Side-chain edits in a minibinder against an N-acetyltransferase

The target is an N-acetyltransferase from Acidithiobacillaceae.

Target sequence: MDRRLLIRLLAKQELTIILPLVQVLNPDVLPDLLAQRLEDMMGQGYQCVAAFLDDDCVGVAGIWQGTRFWCGRYLDVDNVVVDPAYRSSGIGRQLMDWVEQYARQQGCEIMVLDAYVTNHSARWFYERMGYQVLGHHFVKSL

Starting binder sequence: SEPPPTEDEERDAAFIIELLQDAEEQDEAMDAAAENAALNPRAQERVRRLRAALRALRAEGVTLTLEEAVALVREIFGTGDSLLDLFQ

The predicted pose of the binder on its target:
């Protein structure tokens, strides 16, 4: 049985629908704190692309756009998650293909993203999608 | 007589050829795919078949041509699906 996958950019008023999937990425963050953080991110220009099977949101990819000296105009993909029940079904690849085409339409010169070093499936996925590892992501708690 | 490979099939085939060069890399990739596919029985079967094929080829010391690797991709994933999907 082949349900139709719909992928689209979310309107600002729709963005809270991503929170259950964002929670999968952040199991230890309180839901109200995630919602508060989403509000801050929206004010900073965060957008999101979502994948739907019928009316069910089964995947999301957050995006930031900007310009950096080293690469020019970029699209930064942030918070890519497929509903665990729907993984390995081609949704992640279709999401990323859609976002890449959107980035080209926006005049972006490069796609960027970060993945946790412990997320081994993301490493294999993105390297096979043609992403190159250029460096380390350093963090320090304040 | 066989149709030419698609871009996805070429990408998947190149990945298979790469995995045959390094047993630790192969095992890491298949473990990651199995974990990602944990709730998807069809994908679990594909991981099982791919892992078994790669182990058998490695045990024989066999490398594959691009054509042979594409044939393996087609056998396990058919048309439209990609080995890459196992990881997301």
């Amino acid at each position: 049985m082949d349900r139709r996958l719909l992928i689209r950019l979310l309107a600002k008023q729709e963005l809270t629908i991503i929170l259950p999937l964002v929670q999968v990425l952040n199991p230890d963050v309180l839901p109200d704190l995630l919602a508060q953080r989403l509000e801050d991110m929206m004010g900073q220009g965060y957008q999101c692309v979502a994948a739907f099977l019928d009316d069910d949101c089964v995947g999301v990819a957050g995006i930031w756009q900007g310009t950096r000296f080293w690469c020019g105009r970029y699209l930064d993909v942030d918070n890519v998650v497929v509903d665990p029940a729907y993984r390995s079904s081609g949704i992640g690849r279709q999401l990323m293909d859609w976002v890449e085409q959107y980035a080209r339409q926006q005049g972006c010169e490069i796609m960027v993203l970060d993945a946790y070093v412990t997320n081994h499936s993301a490493r294999w996925f993105y390297e096979r999608m043609g992403y190159q590892v250029l460096g380390h992501h350093f963090v320090k708690s304040l | 007589s066989e149709p030419p490979p698609t871009e996805d099939e070429e990408r998947d085939a190149a990945f298979i050829i790469e995995l045959l060069q390094d047993a630790e890399e192969q095992d890491e990739a298949m473990d990651a795919a199995a974990e990602n596919a944990a709730l998807n029985p069809r994908a679990q079967e594909r991981v099982r078949r791919l892992r078994a094929a790669l182990r058998a080829l490695r045990a024989e010391g066999v490398t594959l041509t691009l054509e042979e690797a594409v044939a393996l991709v087609r056998e396990i994933f058919g048309t439209g699906d990609s080995l890459l999907d196992l990881f997301q």

All structures and effects described here come from comparing computed models, and none has been measured.

The first mutant changes binder Phe15 to His, Glu28 to Tyr, Asp85 to Glu and Phe87 to Ile. In the starting design, which is the initial template, Phe15 lies against target Trp124 and Arg128, Glu28 and Asp85 form salt bridges with target Arg123 and Arg93 respectively, and Phe87 meets target Ser121, Trp124 and Phe125. Together the edits appear to impair predicted binding severely. No reliable bound arrangement emerges, and the loss cannot be assigned to one edit.

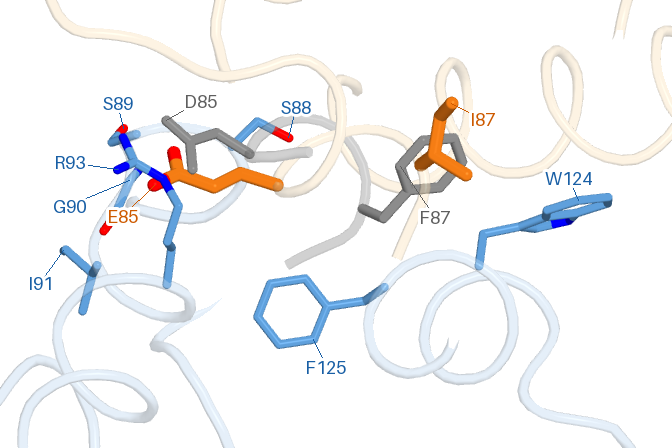
Phe87 to Ile and Asp85 to Glu are overlaid on the template's pose, with old side chains gray, new ones orange and target residues, including Arg93, Trp124 and Phe125, blue. In every panel, a dashed line is a polar contact in that particular model; the discussion ignores those that don't recur across predictions.

The second mutant changes only Phe87 to Ile, removing the ring beside target Ser121, Trp124 and Phe125. Due to this edit, the modelled interaction is greatly undermined. The binder again has no dependable placement, which suggests that a branched aliphatic side chain cannot replace a flat ring against this aromatic patch.

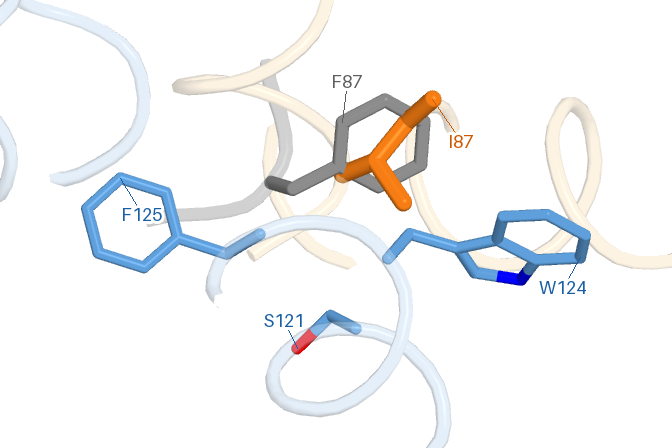
Phe87 to Ile is overlaid on the template's pose beside target Ser121, Trp124 and Phe125.

The next edits are Asn36 to Thr and Gln88 to Tyr. Asn36 touches target Arg87 and hydrogen-bonds to target Ser88, while Gln88 rests on target Gly92 and Phe125. Predicted binding strength seems about level with the template, which is retained. Thr36 bonds to target Ser121 instead, and Tyr88 additionally reaches target Val80, Val82, Ala122 and Tyr126. The edits may each be neutral or may cancel.

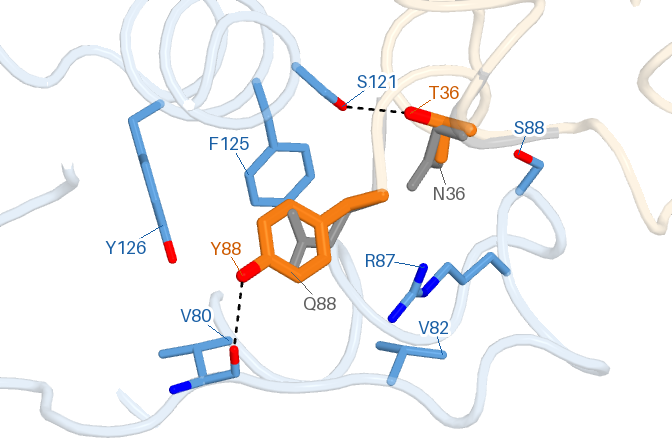
Gln88 to Tyr and Asn36 to Thr are shown with target Val80, Arg87, Ser121 and Phe125.

Another mutant combines Asn36 to Arg, Leu84 to Val, Asp85 to Thr and Phe87 to His. Leu84 sits among target Arg93, Phe125, Arg128 and Met129, and the others meet target Ser88, Arg93 and the aromatic patch, respectively. Incorporating these edits is predicted to reduce affinity sharply. The binder's position becomes uncertain, and losing Phe87 may be sufficient explanation.

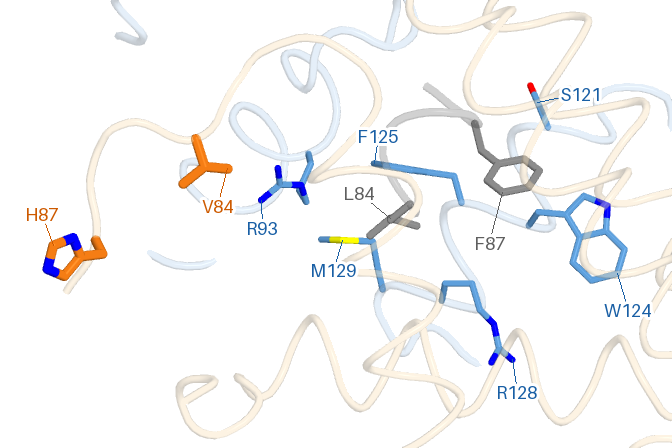
Leu84 to Val and Phe87 to His are overlaid on the template's pose near target Arg93, Trp124, Phe125 and Met129.

Leu86 to Phe is paired with Gln88 to Arg. Leu86 hydrogen-bonds through its backbone to target Ser88, and Gln88 contacts target Gly92 and Phe125. This mutant's affinity is estimated to be far lower than the template's. With no credible complex to inspect, added bulk and positive charge near an arginine-rich surface are only possible causes.

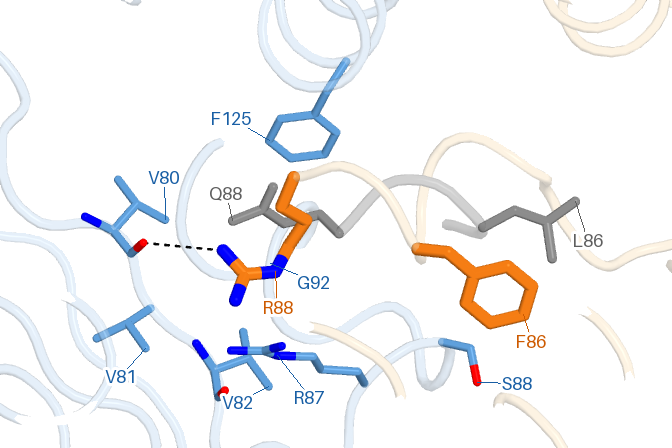
Gln88 to Arg and Leu86 to Phe are shown with target Val82, Ser88, Gly92 and Phe125.

Phe15 to Gln removes the ring lying on target Trp124 and Arg128. The edit appears to impair predicted binding. Gln15 still touches both residues, and binder Glu25 gains a salt bridge to target Arg128, but an amide probably covers the indole and guanidinium groups less well than a phenyl ring.

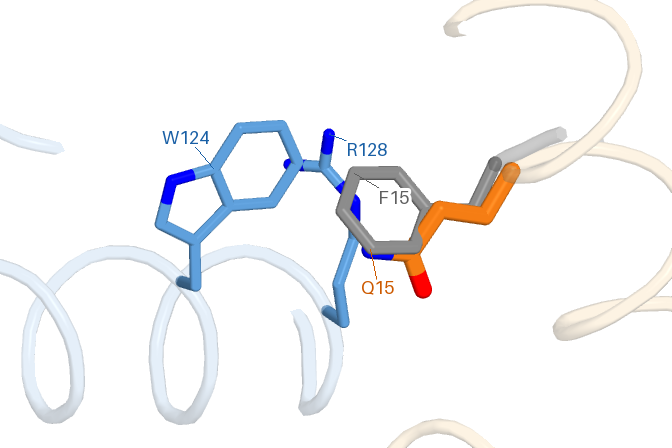
Phe15 to Gln is shown with target Trp124 and Arg128.

Phe87 to Thr and Gln88 to Ser shorten two neighbors that both contact target Phe125. Due to these edits, the computed interaction is badly undermined. No trustworthy binding mode is found, consistent with a need for Phe87, although Ser88 of the binder may contribute.

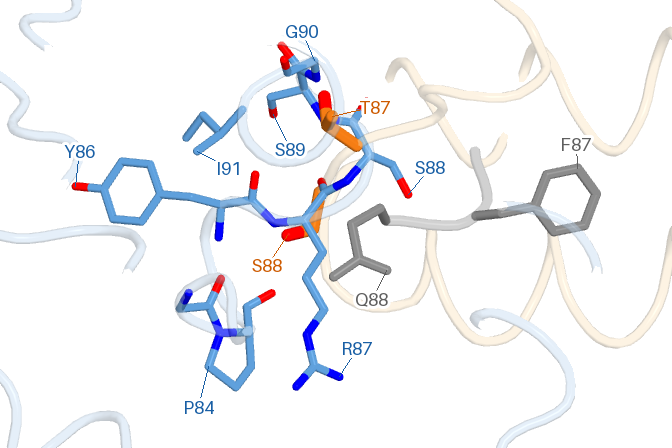
Gln88 to Ser and Phe87 to Thr are overlaid on the template's pose beside target residues Asp83 through Ile91.

Gln88 to Leu alters the binder's terminal residue, beside target Gly92 and Phe125. Predicted binding strength seems higher than for the template, and this mutant takes its place. Leu88 keeps both contacts, and the backbone of binder Phe87 gains a hydrogen bond to target Ser121. A moderately sized hydrocarbon side chain probably suits this nonpolar spot better than an amide.

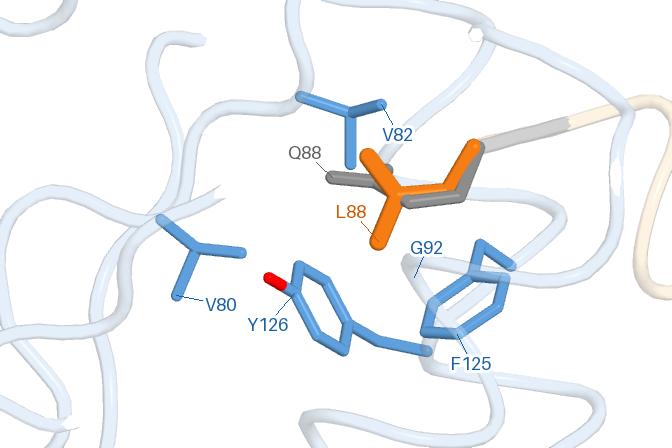
Gln88 to Leu is shown with target Val82, Gly92 and Phe125.

Asn36 to Gly deletes a side chain that, in the new template, touches target Arg87 and Ser121 and hydrogen-bonds to target Ser88. Incorporating it is expected to reduce affinity greatly. Gly36 makes a backbone hydrogen bond to target Arg87 and binder Asn40 settles against target Ser88, but binder Ala32 loses target Ser121. Lost packing and a more flexible helix are both plausible causes.

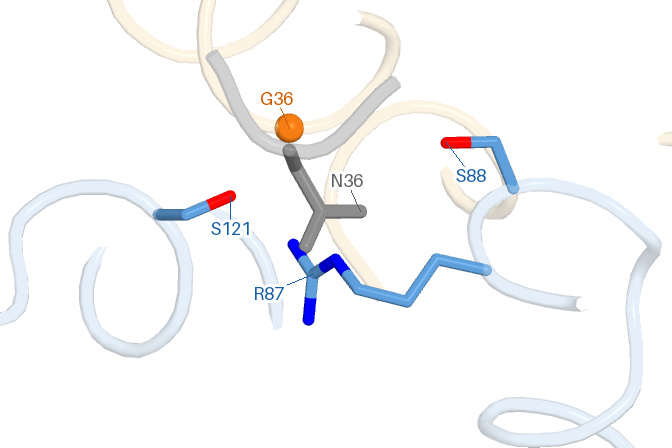
Asn36 to Gly is shown with target Arg87, Ser88 and Ser121.

The next mutant carries Leu39 to Ile, Leu84 to Val, Leu86 to Thr and Phe87 to Ile. Leu39 covers target Pro84 and Ala85, Leu86 bonds to target Ser88, and Leu84 and Phe87 share target Phe125. Affinity is estimated to be far below the template's. The model cannot place the binder with confidence, as happens with Phe87 to Ile alone, so little is learned about the other edits.

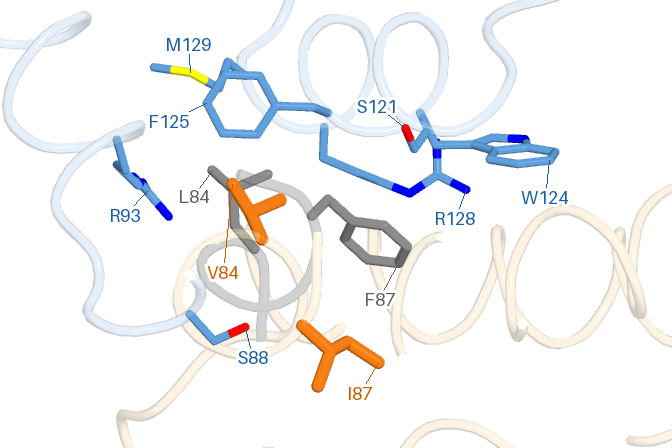
Leu84 to Val and Phe87 to Ile are shown with target Arg93, Trp124, Phe125 and Met129.

Glu28 to Val is then combined with Leu39 to Ile. In this template Glu28 only grazes target Trp124, while Leu39 lies on target Pro84 and Ala85. The pair appears to impair modelled binding severely. Both new residues keep those contacts, though binder Leu84 parts from target Arg128. So small a change does not explain the size of the loss.

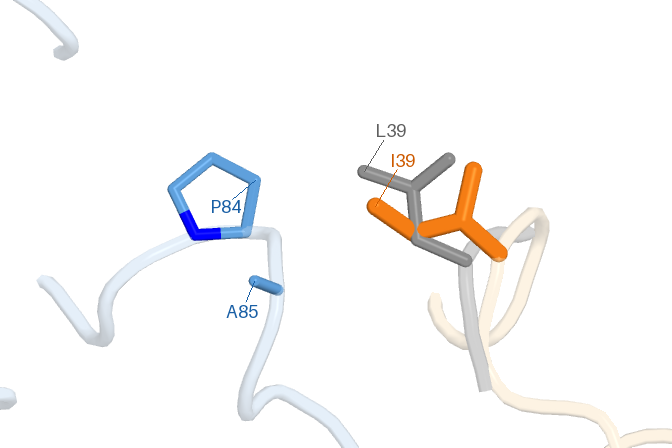
Leu39 to Ile is shown with target Pro84 and Ala85.

Ala29 to Glu replaces a methyl group set against target Trp124. Due to this edit, the predicted interaction is strongly undermined. Glu29 keeps the contact and even hydrogen-bonds to the tryptophan, but crowding and desolvating a carboxylate there probably cost more than the bond returns.

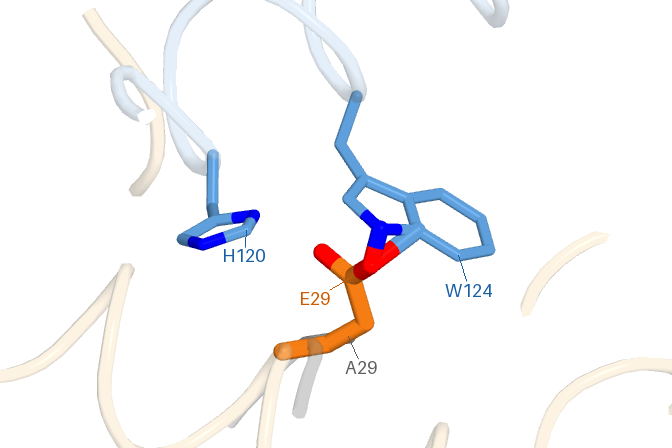
Ala29 to Glu is shown with target His120 and Trp124.

Gln26 to Glu accompanies Leu84 to Ile. Gln26 has no lasting contact, whereas Leu84 touches target Arg93, Phe125, Arg128 and Met129. Computed binding strength seems higher than for the template, and both edits are carried forward. Ile84 keeps the same partners and Glu26 gains none. A better fit of isoleucine or added negative charge facing a basic site could be responsible, but the two are not separated.

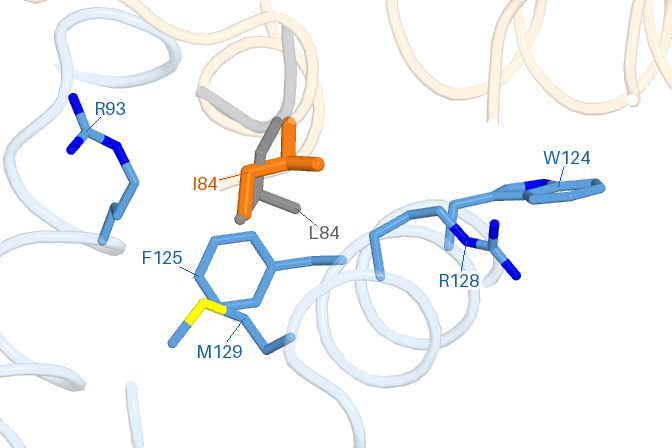
Leu84 to Ile is shown with target Arg93, Phe125, Arg128 and Met129.

Another mutant changes Ala32 to Arg, Ala37 to Gly, Asn40 to Gln and Leu86 to Ile. Ala32 abuts target His120 and Ser121, Asn40 bonds to the backbone of target Arg87, and target Ser88 is brushed by Ala37 and bonded by the Leu86 backbone. Incorporating the set is predicted to reduce affinity sharply. Arg32 extends to target Trp124 and Gln40 switches to the backbone of target Ala85, while binder Glu25 and Asp85 lose packing against target Trp124 and Arg93, respectively. Crowding by the arginine is one possible cause.

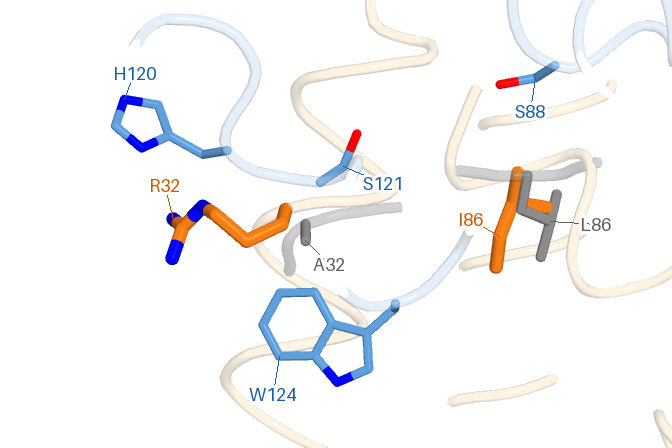
Ala32 to Arg and Leu86 to Ile are shown with target Ser88, His120, Ser121 and Trp124.

Ala38 to Glu alters a binder loop residue with no persistent target contact. The mutant's affinity is estimated to be close to that of the template, which stays unchanged. Glu38 also finds no partner, presumably because it faces solvent.

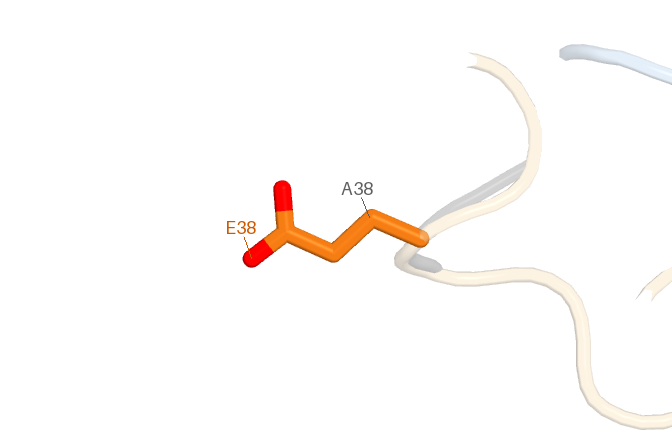
Ala38 to Glu is shown with no target residue near enough to draw.

Glu25 to Asp, Ala37 to Ser, Leu39 to Gln and Glu60 to Arg are introduced together. Glu25 touches target Trp124, Ala37 skims target Ser88, Leu39 covers target Pro84 and Ala85, and Glu60 has no regular partner. The edits appear to improve predicted binding, and the mutant becomes the template. Asp25 and Gln39 preserve the old contacts, Arg60 makes none, and Ser37 hydrogen-bonds to target Ser88. Binder Leu19 now reaches target Trp124, while binder Glu28 meets target His120 and forms a salt bridge with target Arg123. These additions may explain the gain, though no single edit can be credited.

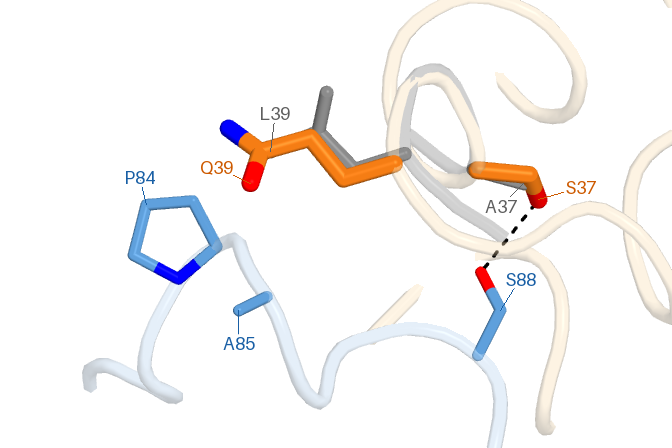
Leu39 to Gln and Ala37 to Ser are shown with target Pro84, Ala85 and Ser88.

This mutant is the best design overall, with a confidently modelled interface and far better predicted binding than the start. It carries Glu25 to Asp, Gln26 to Glu, Ala37 to Ser, Leu39 to Gln, Glu60 to Arg, Leu84 to Ile and Gln88 to Leu.

Final binder sequence: SEPPPTEDEERDAAFIIELLQDAEDEDEAMDAAAENSAQNPRAQERVRRLRAALRALRARGVTLTLEEAVALVREIFGTGDSLIDLFL

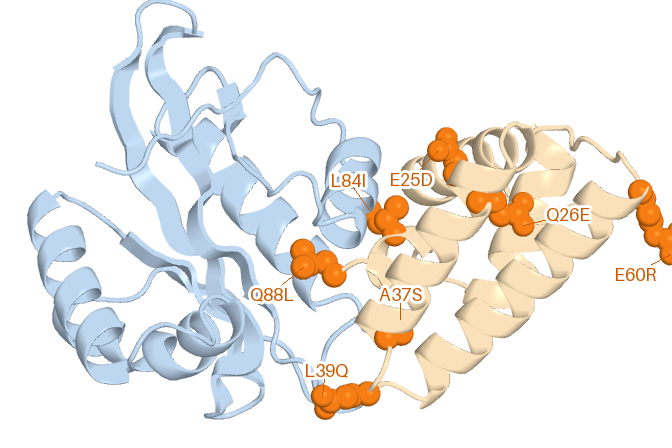
The final complex is shown with the target pale blue, the binder pale orange and side chains that differ from the start as orange spheres.

The predictions favor a binder that covers target Trp124 and Phe125 with well-fitted nonpolar groups. Single edits support phenylalanine at binder positions 87 and 15, leucine at 88 and a small alanine at 29. Isoleucine at 84 is favored too, though only tested alongside Glu26. Around this core, the best model pairs binder Asp8 and Asp85 with target Arg93, binder Glu18 with target Arg128, and binder Glu28 with target Arg123. Short polar side chains at binder positions 36, 37 and 40 hydrogen-bond to the target loop at Arg87 and Ser88.

The predictions disfavor losing either phenyl ring, glycine at position 36 and glutamate at 29. Less certainly, because the edits come in combinations, they also disfavor arginine at 32 or 88 and the pairing of valine at 28 with isoleucine at 39.